Biochemist: The target is a Fis family transcriptional regulator from Burkholderia, and the binder is a 75-residue minibinder.

Target sequence: MLVRCSPITINRITELRNTTACPHIMSRKNRGRTPLTKEMLLPMSASAVRKLSLENHLMLAVLKSGQGNKDAMVSLLRVLYMTWFLSERTEPVTDVATLLDVESSLETSIEAAAQGLGWQLSDEIVSAIEHVLLGFDRLISYAPKYRYQEAWDRLCRFVASERQSPLPDSQLGKV

Starting design: MTLFERIKKVMKEDEEAKGYIKIADEAVEEGNISFALVVAYFFLKQYIKENDDVDDEVYDYLKEAKKVADKYMAQ

Here is the predicted structure of the unmutated complex.
């Protein structure tokens, strides 16, 4: 008889929704009216950029180790979508085809983990993920904080939606 | 026992920490104890978020590791 451990369904969108701090998702009226302060027109501090960058690159290293975990995988997925939302209104730092390749590879890895095969990355996608992380580092180093907040709000709306991907031409969720 | 060795005992009890342990051990082998503690700091942040009943000593470890991580990241 199987032990009563039912596997939890692991799904890219569900895990992203569950781990993304979205206190404003319930009230658009309250969220979109935050007045711009002088501080919000400035980018985050160099120290804050270094902290986010180090954390993100560490998550990649954890996954490359062959001994990754769910939090690391979902963190990379979040950075992928934040990179898209931050770059959508500026000149892109990473082309869309690269973002799509990373998204597809992360989906494959999450599906494998759901089947009990561990939290790992294919070797051939690691370089592309590194490019995405470096692009994210650049974007957050000069984006005004209000732009970062707007990108975060768009991420929150995406995870609350029925959409399977915010990326153009993504094949995820299609038969 | 060193701070890192105390944190590593917590890490060894958590299946989610295996990747962190590998990276931290490599840093120690290279003589970079500060970076090993940065790795441990990020593990402890995740650990506290994911667990409801965390021993008080783990919060003390987080405070100490944060000092090292903040200094490391300020450079």

How does the starting design sit?

Structural biologist: Its second helix lays Y20 and I23 on a hydrophobic patch formed by the target's L58, M59, A61 and V62, while binder residues E16, K18, G19 and K22 meet the target's S65 and the loop carrying Q67 and N69. From the third helix, V38, V39 and F42 gather around target L54 and L58, and Q46 rests against target D71. Binder K45 lies near target K51, and binder E50 near D71, both like-charged pairs. The fourth helix brings Y72 and M73 against target L54.

All structures and outcomes here are predictions, with no affinity measurements behind them.

Biochemist: What happens in the first trial, G19T on the binder?

Structural biologist: It is predicted to be very damaging. G19 makes a backbone-to-backbone hydrogen bond with target Q67, and with threonine the binder cannot be placed reliably. Backbones that approach so closely probably leave no room for a branched side chain. The starting sequence remains the working design.

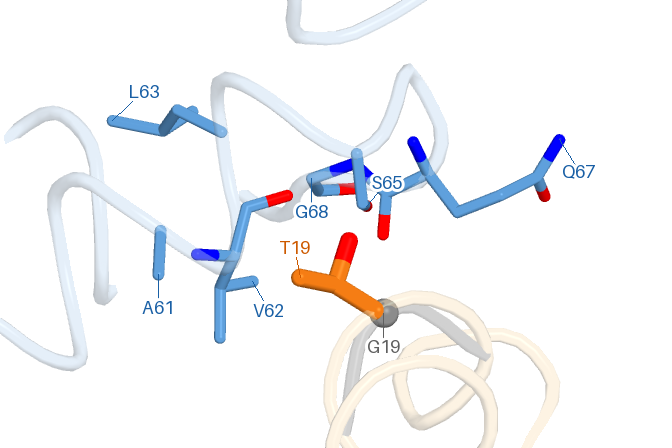
G19T laid onto the earlier pose, with the old residue gray, the new one orange and target residues, including V62, S65 and Q67, blue. In every panel, a dashed line is a polar contact in that particular model; the text counts only contacts that most of the models share.

Biochemist: And K22N, a turn along the same helix?

Structural biologist: The calculation disfavors it. Lysine lies against target S65 and hydrogen-bonds to its backbone, whereas asparagine only grazes target Q67. The shorter side chain seems unable to span the gap, so K22 stays.

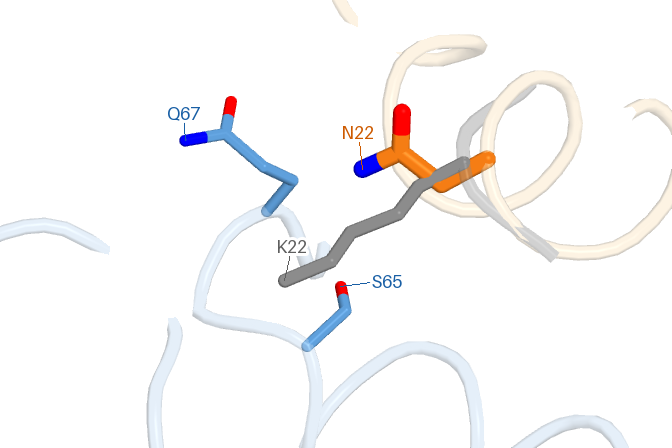
K22N beside target S65 and Q67.

Biochemist: How does I23F fare?

Structural biologist: It is far inferior by the score. Isoleucine nestles among target L58, A61 and V62, but the phenylalanine variant has no dependable binding arrangement. Both residues are hydrophobic, so the likely problem is shape, with a rigid ring too bulky for that space.

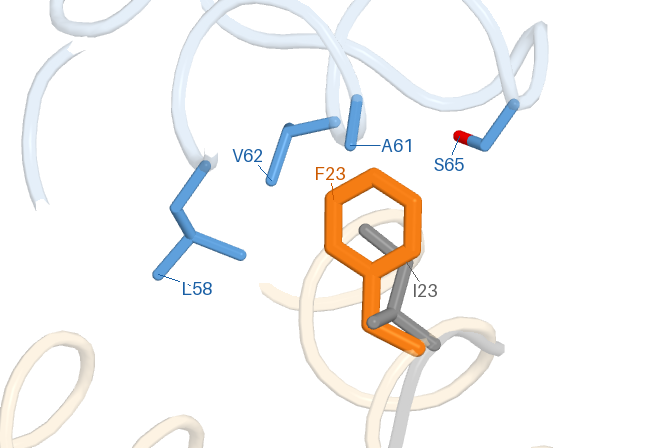
I23F laid onto the earlier pose, with target L58, A61, V62 and S65.

Biochemist: What about K22Y?

Structural biologist: That mutation is predicted to be tolerated, with no real gain, and the working design keeps lysine. Tyrosine gives up the hydrogen bond but still leans on target S65. Taken with the asparagine result, this suggests that reaching S65 matters more than bonding to its backbone.

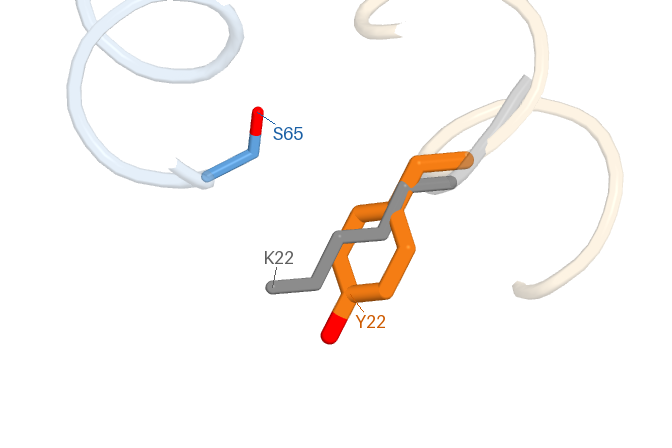
K22Y next to target S65.

Biochemist: On the third helix, what does Q46A do?

Structural biologist: It is predicted to be harmless, though it isn't carried forward. Glutamine rests on target D71, which alanine hardly reaches, and binder Y20 also loses its contact with target L58. Evidently the glutamine contributes little in the model.

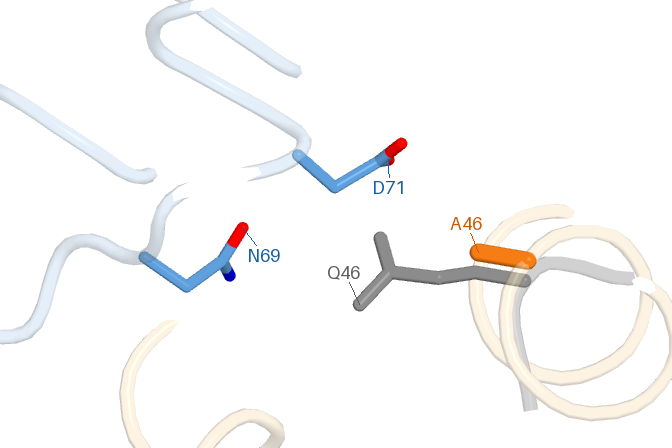
Q46A with target N69 and D71.

Biochemist: And alanine on the second helix, Y20A?

Structural biologist: The calculation strongly disfavors it. Tyrosine covers target L58, M59 and V62, and without the ring no convincing complex emerges. Burying that nonpolar surface is probably a main source of the predicted binding, and a methyl group cannot cover it.

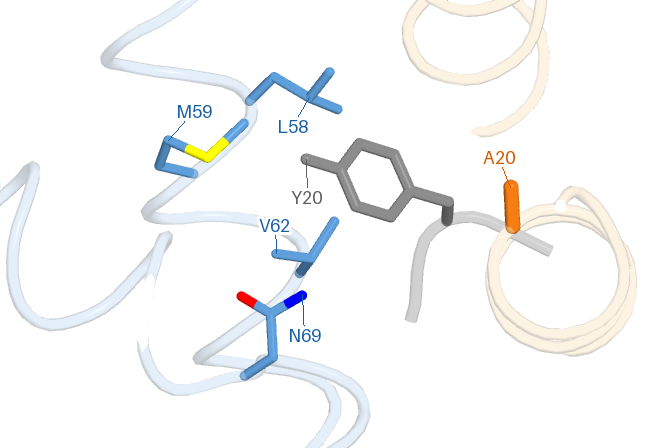
Y20A facing target L58, M59, V62 and N69.

Biochemist: What comes of Q46R?

Structural biologist: It is predicted to be helpful and enters the working design. Arginine lies against target D71 just as glutamine does, so the contacts alone don't explain the gain. A positive charge may suit the surroundings, since target D71 and binder E50 are both acidic.

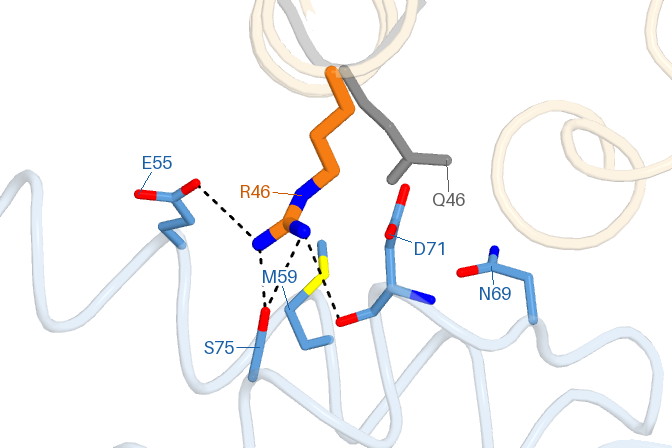
Q46R among target E55, M59, N69, D71 and S75.

Biochemist: From there, how does R46I compare?

Structural biologist: Isoleucine is inferior by the score. It still touches target D71, but it offers a carboxylate only hydrocarbon where arginine offers an opposite charge. That suggests contact alone is not enough to match arginine.

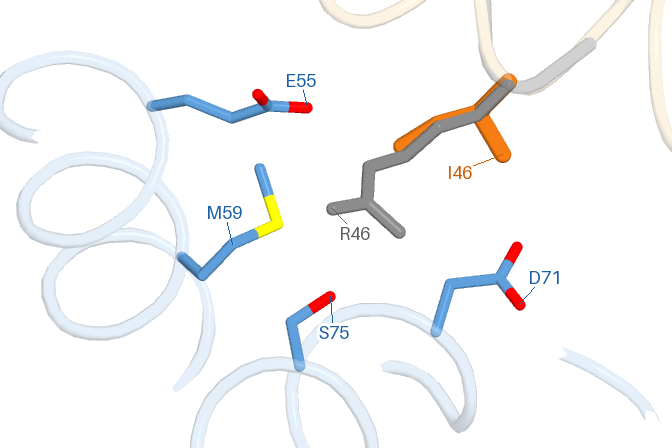
R46I with target E55, M59, D71 and S75.

Biochemist: And R46P?

Structural biologist: Proline is predicted to be very harmful. Position 46 leaves target D71 and finds no lasting partner, and the binder shifts. Its I23 comes away from target L58 and V62, and its V38 from target L54. Proline lacks the backbone NH that a helix uses for hydrogen bonding, so a distorted third helix could explain these distant losses.

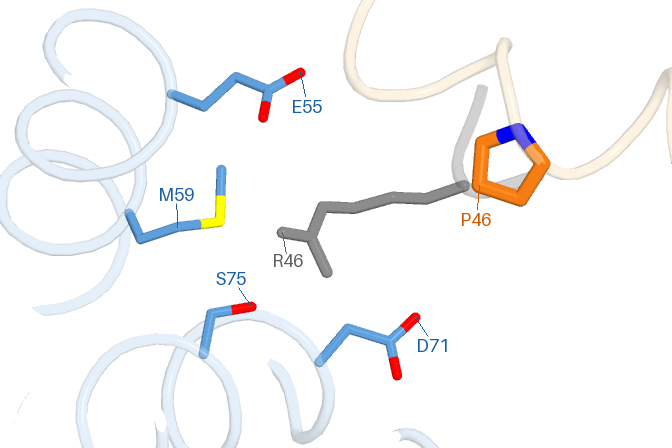
R46P near target E55, M59, D71 and S75.

Biochemist: What is the outcome for E50N?

Structural biologist: The calculation favors it, so it joins Q46R in the working design. Glutamate holds a negative charge near target D71, while the neutral asparagine just brushes that residue. Binder R46 now forms a salt bridge with D71 in place of simple contact. Elsewhere, binder K22 gains contact with target S65 and binder V38 loses it with target L54. Removing the repulsion plausibly helps D71 pair with the arginine.

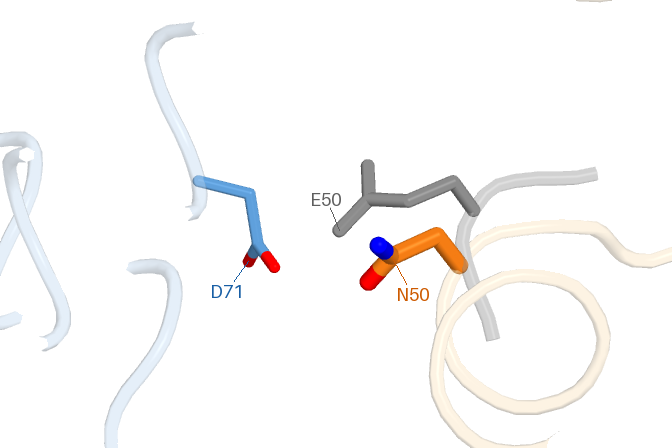
E50N opposite target D71.

Biochemist: R46K keeps the positive charge. How does it do?

Structural biologist: It is predicted to be highly damaging, and arginine stays. In the working design as now modelled, R46 forms salt bridges with target E55 and D71, lies against M59 and hydrogen-bonds to S75. Lysine keeps all of those partners except E55. Arginine's broad guanidinium group can apparently engage both carboxylates in a way that lysine's single amino group cannot.

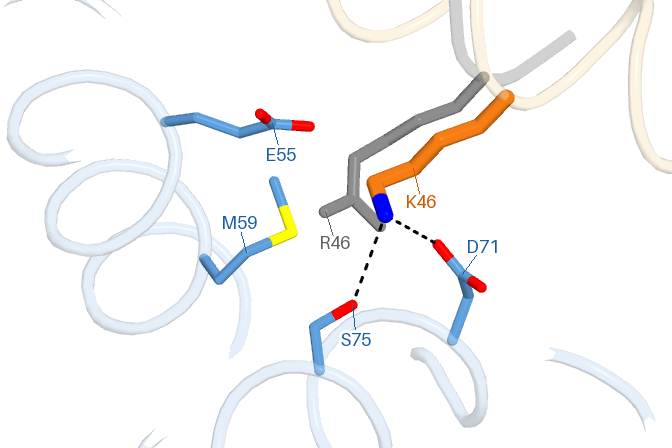
R46K amid target E55, M59, D71 and S75.

Biochemist: Back on the second helix, what about E16N?

Structural biologist: That is predicted to be advantageous, and the working design takes it up. Both residues touch target N69 and share a backbone hydrogen bond with it, so the contacts give no reason for the difference. Shedding another negative charge in the neighbourhood of target D71 might help, but that is conjecture.

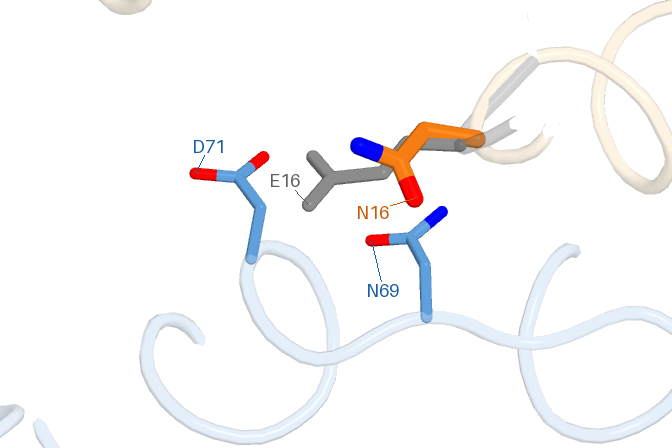
E16N with target N69 and D71.

Biochemist: What does I23V do?

Structural biologist: It comes out about level by the score, so isoleucine is retained. Valine keeps the contact with target A61 but not those with L58 and V62, while binder R46 settles against target E55. Set beside phenylalanine, it suggests that this site accepts a little less bulk more readily than extra bulk.

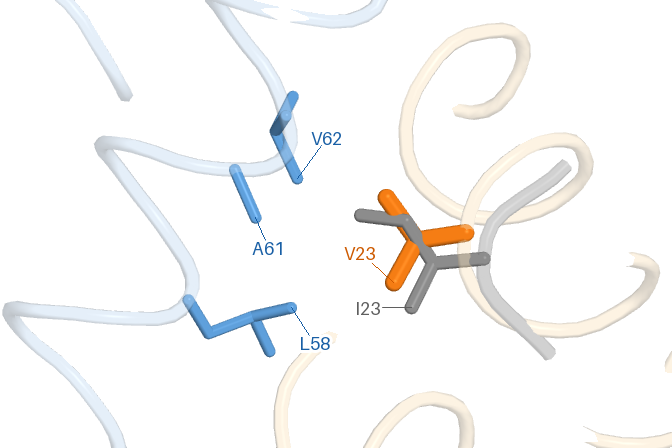
I23V beside target L58, A61 and V62.

Biochemist: And K18R?

Structural biologist: The calculation neither favors nor disfavors it, and lysine stays. Arginine lies along target Q67 as lysine does, with the same charge and no new partner.

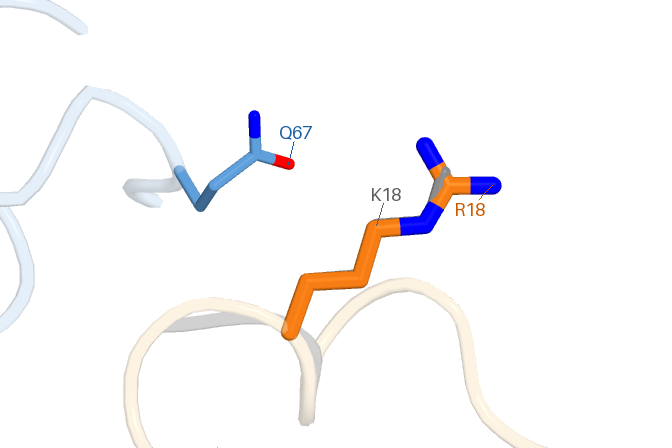
K18R alongside target Q67.

Biochemist: How about K18H?

Structural biologist: It is predicted to be tolerated, without displacing the working design. Histidine preserves lysine's contact with target Q67 despite being shorter and mostly uncharged, so neither length nor charge seems critical here.

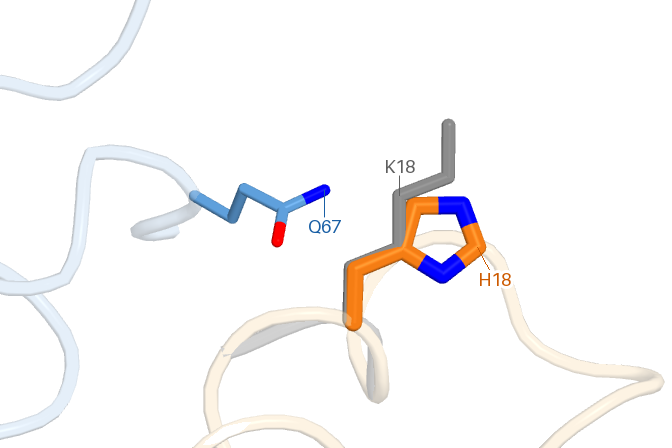
K18H next to target Q67.

Biochemist: Which design is best overall?

Structural biologist: The one carrying E16N/Q46R/E50N, which is far superior to the start by the score and has a confidently predicted interface.

Final design: MTLFERIKKVMKEDENAKGYIKIADEAVEEGNISFALVVAYFFLKRYIKNNDDVDDEVYDYLKEAKKVADKYMAQ

The hydrophobic contacts of binder Y20, I23 and F42 persist, and R46 links target E55 and D71. In this model, binder N50 hydrogen-bonds to target D71, binder K45 forms a salt bridge with target E55, and binder Y41 hydrogen-bonds to target K51.

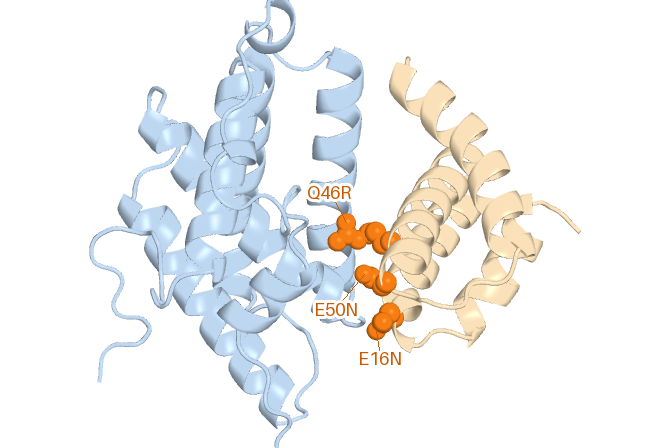
The whole final complex, with the target pale blue, the binder pale orange and the side chains of E16N/Q46R/E50N as orange spheres.

Biochemist: So what does this target want from a binder?

Structural biologist: The predictions favor a closely fitting second helix, with glycine at 19 against target Q67, a large side chain such as tyrosine at 20 over target L58, M59 and V62, and isoleucine or valine at 23. Position 22 does best with a residue long enough to reach target S65, while 18 accepts lysine, arginine or histidine. Binder V38, V39, F42 and M73 cover the surface around target L54 and L58, though no trial tests them.

Near the target's acidic E55 and D71, the predictions favor arginine specifically at binder position 46, along with neutral asparagine over glutamate at 50 and 16. They argue against threonine at 19, trimming 20 to alanine, a short residue at 22, an aromatic ring at 23, and replacing R46 with isoleucine, proline or even lysine.